The starting design was a 91-residue helical minibinder that sat with its third and fourth helices against its target, Group-specific protein from Bacillales. Every structure and binding outcome described here was computed, and none was measured.

Target sequence: MEEFYGTEEYFEQKVSNCLSKDADEKKLSKIAAQLEYEIRHEFICHERIRKECLENLFEVCDRAISDKKNK

Starting binder sequence: SIEDIFRFWLNKIKSPDLREVFEVFYEAYLEVAKERGISPEKAEIYFAKVVKQFVMLSSVTYQPMKKEGMNPEEQREFLREYANEQLDAIQ

Predicted complex (target, then binder):
């Protein structure tokens, strides 16, 4: 059970697993879109928590894209 | 029973802080369900639909509560809002 679901640490783990293999921006975008859809449409939670999850997801994805380009 | 469901998911939480958040949420959920006139049978069914996700989101829920330094009454009110939004969505 992942008690840290929706946190920055959770999304960093998802992104790290994606990028540690021969992953590219297409794979990252697909995973991010799937997670965003889940947060927006499948979570039954307080709206403040939904906003926090989305912010954590977007921050991690933006950072991962920036880090990859700066090799 | 709803208590059995609560105990089952509570036992899956390792962090004492997160267990406390879940305990406060459970009491808040029971209060809100009662105030809405939801029968005990329906309250159990609805709780079963939301409890797993609440436990999974407990860390991201705890973070803003800790960051704002909520006292016990503020925590209760926030988690009552949470329960209300869950029940609104289930309809």
């Amino acid at each position: 059970m992942e008690e840290f679901y929706g946190t920055e640490e959770y999304f960093e783990q998802k992104v790290s697993n994606c990028l540690s293999k021969d992953a590219d921006e297409k794979k990252l975008s697909k995973i991010a879109a799937q997670l965003e859809y889940e947060i927006r449409h499948e979570f039954i939670c307080h709206e403040r928590i939904r906003k926090e999850c989305l912010e954590n997801l977007f921050e991690v994805c933006d950072r991962a894209i920036s880090d990859k380009k700066n090799k | 029973s709803i208590e059995d469901i609560f105990r089952f998911w509570l036992n899956k939480i390792k962090s004492p802080d997160l267990r406390e958040v879940f305990e406060v949420f459970y009491e808040a959920y029971l209060e809100v369900a009662k105030e809405r006139g939801i029968s005990p049978e329906k309250a159990e069914i609805y709780f079963a639909k939301v409890v797993k996700q609440f436990v999974m989101l407990s860390s991201v829920t705890y973070q803003p509560m800790k960051k704002e330094g909520m006292n016990p009454e503020e925590q209760r009110e926030f988690l009552r809002e949470y329960a209300n939004e869950q029940l609104d969505a289930i309809q």

Binder helix 3 lay across the target's N-terminal loop around E3 to G6, a second loop around F43 to H46, and the helix that follows it. Binder helix 4 covered target I44 to I49. Each round made one swap in the parent sequence, meaning the best binder up to that point.

The first round tried F78L in helix 4, where the phenylalanine rested against target H46, R48 and I49. Relative to the parent sequence, predicted binding deteriorated sharply. The variant could not be placed reliably on the target, so its contacts were unknown. Leucine is hydrophobic too, which suggested that the ring's size and flat shape mattered.

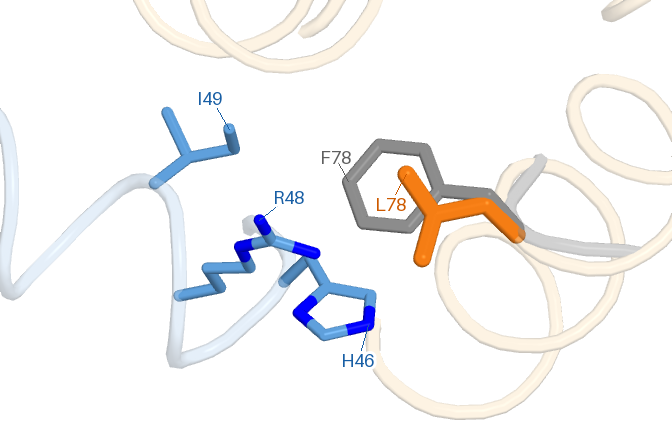
F78L overlaid on the parent's pose, with the old side chain gray, the new one orange and target H46, R48 and I49 blue. These views use one predicted model apiece and draw its polar contacts as dashes; the text counts only contacts that most of the models share.

Next came E81Y, at a helix 4 glutamate that hydrogen-bonded to target H46. Our model estimated that the swap greatly diminished binding. No trustworthy complex emerged, but a bulky, neutral ring was probably a poor substitute for a carboxylate beside that histidine.

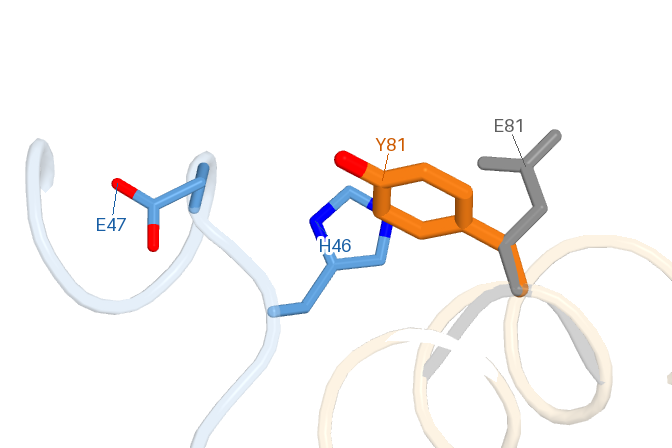
E81Y overlaid on the parent's pose, beside target H46 and E47.

Y82W changed the neighbouring tyrosine, which lay against target C45, H46 and I49. Relative to the parent sequence, it weakened the predicted association. The bound arrangement was uncertain, though the larger indole may not have fitted the space that tyrosine occupied.

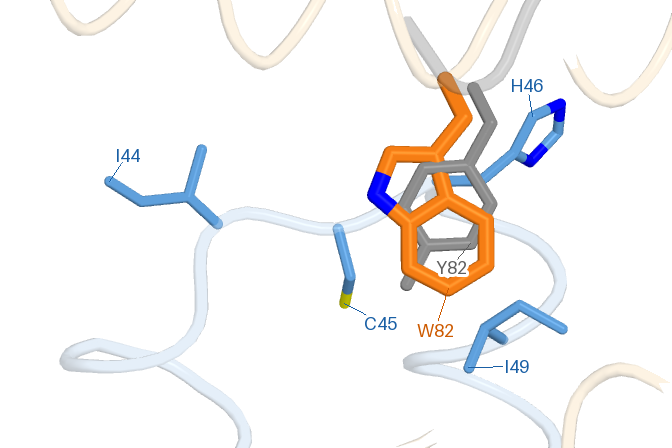
Y82W with target I44, C45, H46 and I49.

Q86S shortened a helix 4 glutamine that touched target I44. Carrying it, the binder was expected to bind about as well as the parent sequence, and the swap was not kept. Serine only grazed target I44 and C45, so the glutamine's packing apparently contributed little at this stage.

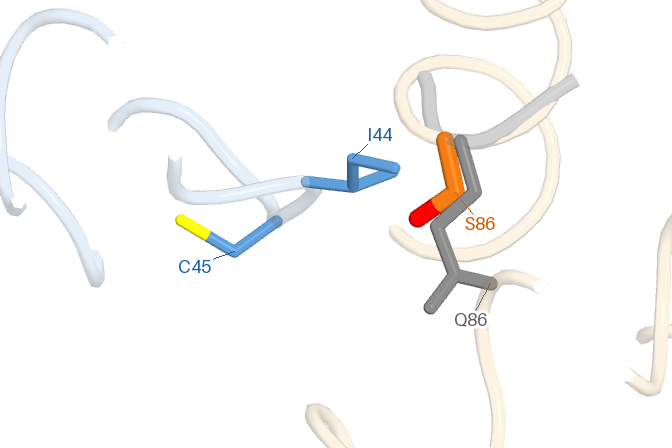
Q86S with target I44 and C45.

E68R reversed the charge of a helix 3 glutamate that formed a salt bridge with target R48. In this round, computed binding fell far below that of the parent sequence. There was no dependable structure to inspect, but the likely cause was that an attraction had become a repulsion between arginines.

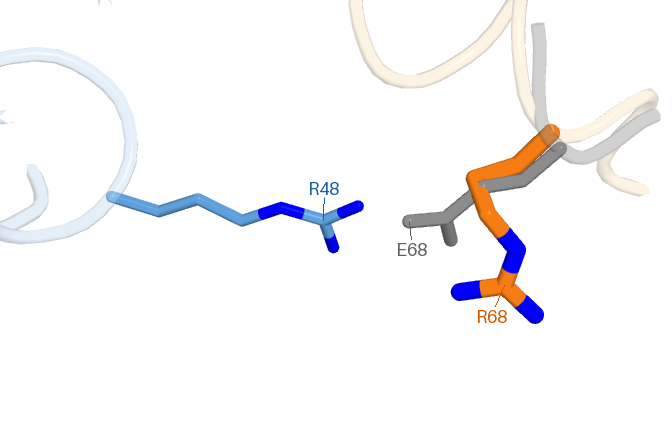
E68R overlaid on the parent's pose, near target R48.

In helix 2, L18M replaced a leucine that leaned on target E3. Our model estimated essentially no change in binding, and leucine stayed. Methionine made no consistent contact with the target, and binder L57 lost touch with target C45. Neither lost contact seemed essential.

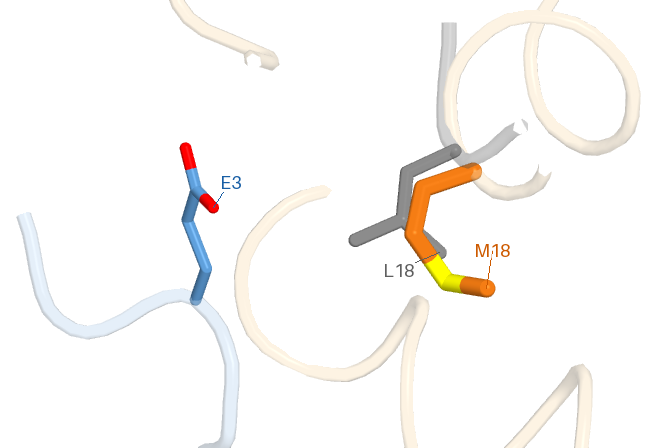
L18M with target E3.

S59P altered a helix 3 serine that touched target F4 and hydrogen-bonded to the backbone of target E3 through both its side chain and its own backbone. Relative to the parent sequence, the swap strengthened the predicted association, and it was carried forward.

Proline stayed against target F4, while the hydrogen bonds to target E3 disappeared, including that from binder K14. Binder K12, L18 and Q53 gained packing against target M1, F4 and Y5, respectively. Proline is rigid and has no backbone NH to donate, so it may have settled the target's loop into a position where better packing outweighed the lost bonds.

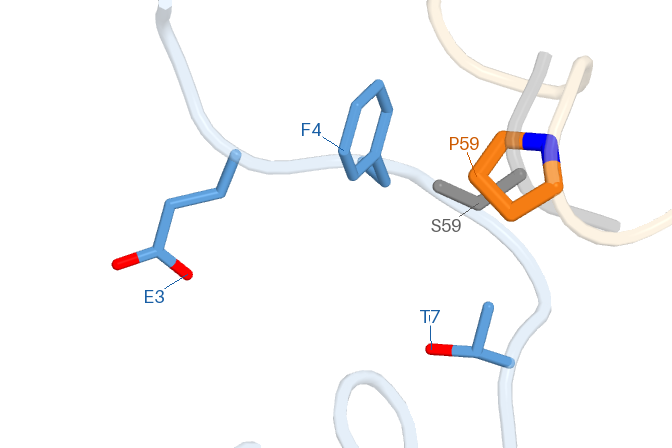
S59P with target E3, F4 and T7.

E68Q returned to the glutamate paired with target R48. With this swap, the design was predicted to be a far weaker binder than the parent sequence, and its placement on the target was unreliable. Glutamine keeps roughly the shape of glutamate without the charge. Taken with E68R, this implied that losing the negative charge was damaging even without added repulsion.

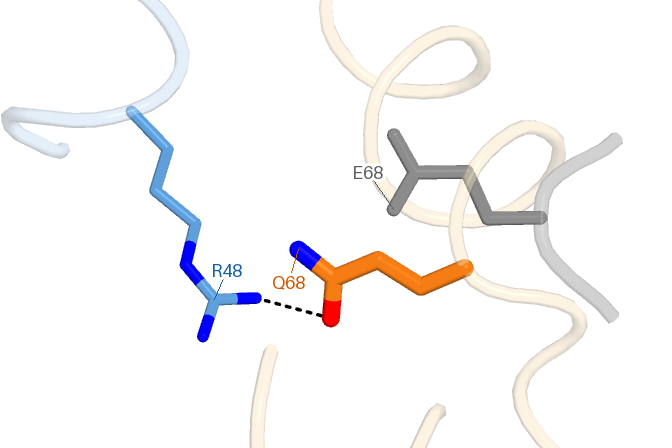
E68Q with target R48.

F78M put methionine in place of the ring that met target H46, R48 and I49. Modelled binding deteriorated steeply, and no convincing complex was found. A flexible hydrophobic chain apparently could not replace the broad aromatic face, just as leucine could not.

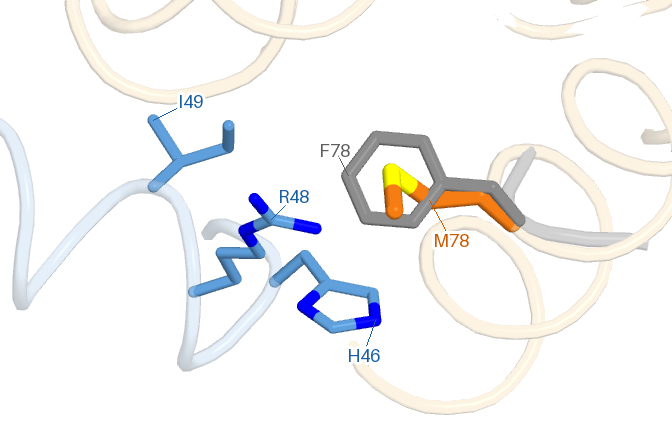
F78M overlaid on the parent's pose, with target H46, R48 and I49.

P64Y replaced a helix 3 proline that touched target R48. Our model estimated that it boosted binding, and it joined S59P in the parent sequence.

Tyrosine hydrogen-bonded to target R48 and lay against R48, I49 and E52. Salt bridges appeared from binder K67 to target E52 and from binder E81 to target R48, and binder Q86 hydrogen-bonded to the backbone of target I44. Binder K12 and M56 let go of target M1, as did binder V60 of target I49. The gain could have come from the new contacts, from relieving the strain of a proline at this point in the helix, or from both.

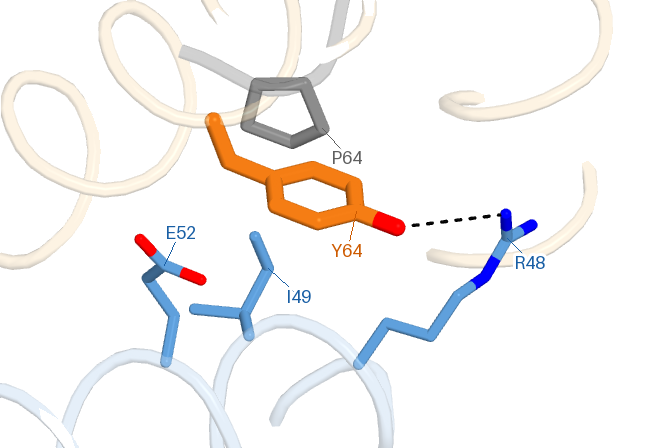
P64Y with target R48, I49 and E52.

Y82S removed the ring that covered target C45, H46 and I49. Compared with the parent sequence, it weakened the computed association. Serine reached only H46. Since both a larger and a smaller residue had fared worse, tyrosine seemed well matched to the available space.

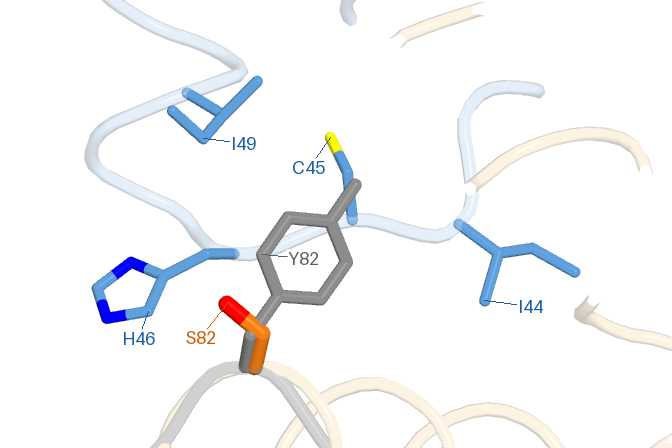
Y82S with target I44, C45, H46 and I49.

M56V changed a helix 3 methionine that touched target E2 and Y5 and shared a backbone hydrogen bond with Y5. Carrying valine, the binder was predicted to be little different from the parent sequence, which was retained. Valine preserved the backbone bond and nestled against target F4 and Y5, while binder Q63 picked up target T7. A shorter hydrophobic side chain appeared sufficient.

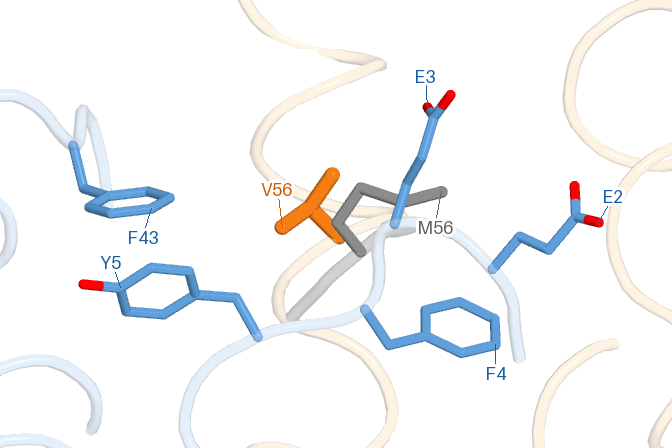
M56V with target E2, E3, F4, Y5 and F43.

A89S added a hydroxyl to a helix 4 alanine that only brushed target I44. Predicted binding remained about the same, and the swap was left behind. Serine's contact with I44 was just as faint, as might be expected at the rim of an interface.

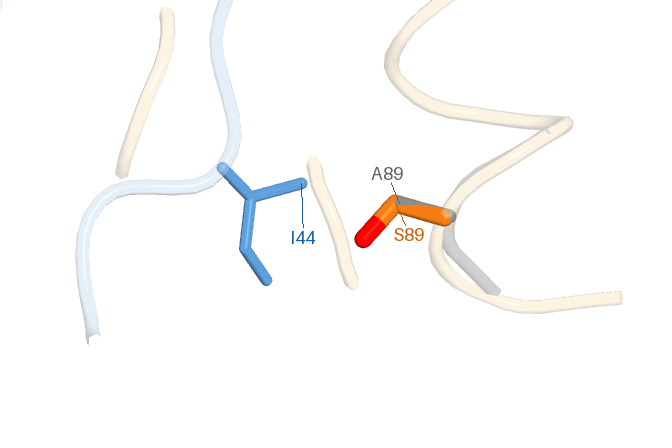
A89S with target I44.

Y64D exchanged the tyrosine that hydrogen-bonded to target R48 and rested on R48, I49 and E52. Our model estimated that binding hardly changed, so tyrosine stayed. Aspartate touched target R48 and I49 and formed a salt bridge with R48, though it sat near the like charge of target E52. Binder E81 lost its bridge to R48, and binder V60 regained target I49.

An aromatic ring therefore seemed unnecessary at position 64. Tyrosine and aspartate both offered R48 a polar partner and both replaced proline, and either feature might explain the earlier gain.

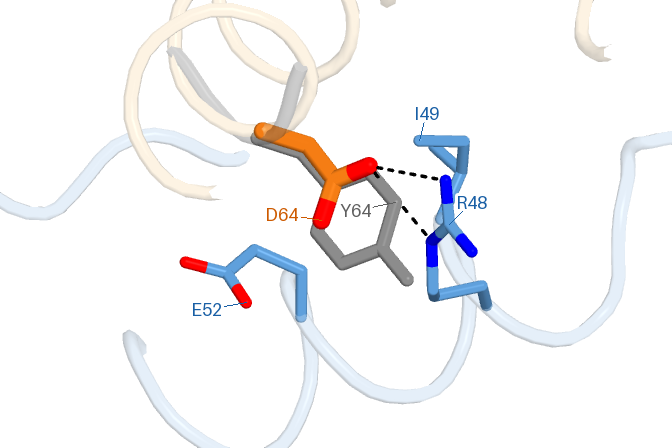
Y64D with target R48, I49 and E52.

M56N revisited the methionine lying against target E2 and Y5. Relative to the parent sequence, it weakened the modelled association. Asparagine kept the backbone bond and packing with Y5 but lost E2, and binder Q86 lost its hydrogen bond to target I44. Valine had also given up E2 without penalty, so the likelier problem was a polar amide in aromatic surroundings.

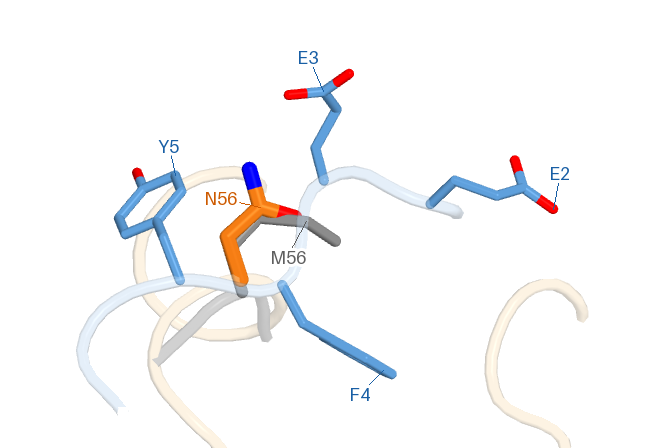
M56N with target E2, E3, F4 and Y5.

I90L changed an isoleucine at the end of helix 4 that rested on target I44. Carrying it, the design was predicted to be a stronger binder than the parent sequence, and the swap was kept. Leucine itself scarcely reached I44, so its own contacts did not explain the result. Binder V50 now met target I44 and binder L57 met target I49, suggesting an indirect benefit through the seating of helix 3.

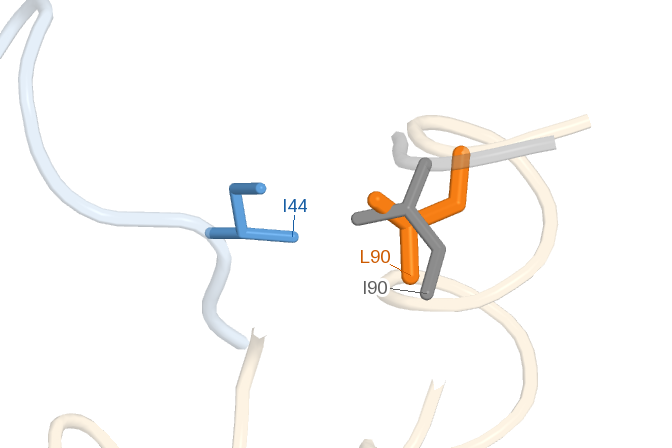
I90L with target I44.

F78E put a charge where the phenylalanine lay against target H46, R48 and I49. Predicted binding dropped far below that of the parent sequence. Glutamate hydrogen-bonded to H46 and formed a salt bridge with R48, but no longer covered I49. Binder V60 gained target I49 while losing target E52, and binder W9 and L57 lost target E2 and I49, respectively. With leucine and methionine also faring badly, the simplest reading was that this site needed the ring, and new polar bonds could not compensate.

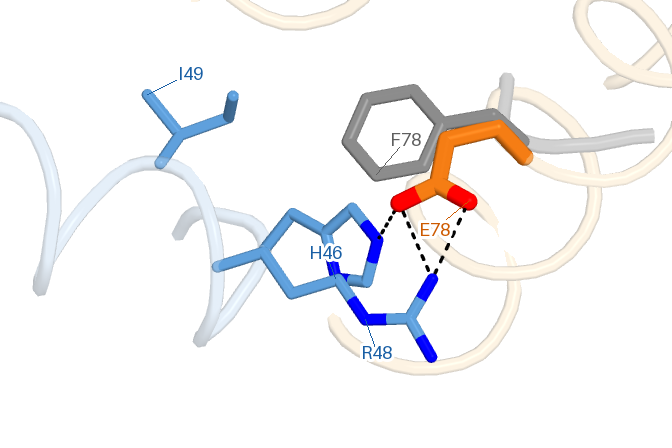
F78E with target H46, R48 and I49.

The best design overall carried S59P+P64Y+I90L. It had a confidently modelled interface and ranked far above the start in predicted binding.

Final binder sequence: SIEDIFRFWLNKIKSPDLREVFEVFYEAYLEVAKERGISPEKAEIYFAKVVKQFVMLSPVTYQYMKKEGMNPEEQREFLREYANEQLDALQ

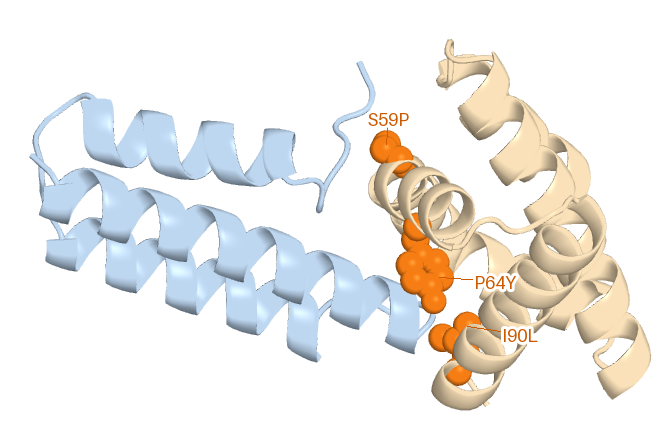
The final complex, with the target pale blue, the binder pale orange and the side chains of S59P+P64Y+I90L as orange spheres.

Above all, the predictions favored a binder that covered target H46, R48 and I49 with aromatic rings and flanked them with acids. Binder F78 and Y82 supplied the rings, E68 the charge that neither glutamine nor arginine could replace, and E81 a partner for target H46 and R48. Position 64 accepted tyrosine or aspartate, each able to engage target R48. Along the target's N-terminal loop, the predictions favored proline at binder position 59 and a hydrophobic residue at 56. Near target I44, they preferred leucine to isoleucine at binder position 90, while 86 and 89 tolerated serine.

The binder changes to avoid, by these predictions, were removing the ring at 78, enlarging or shrinking the side chain at 82, neutralizing or reversing the charge at 68, and placing tyrosine at 81, asparagine at 56 or proline at 64.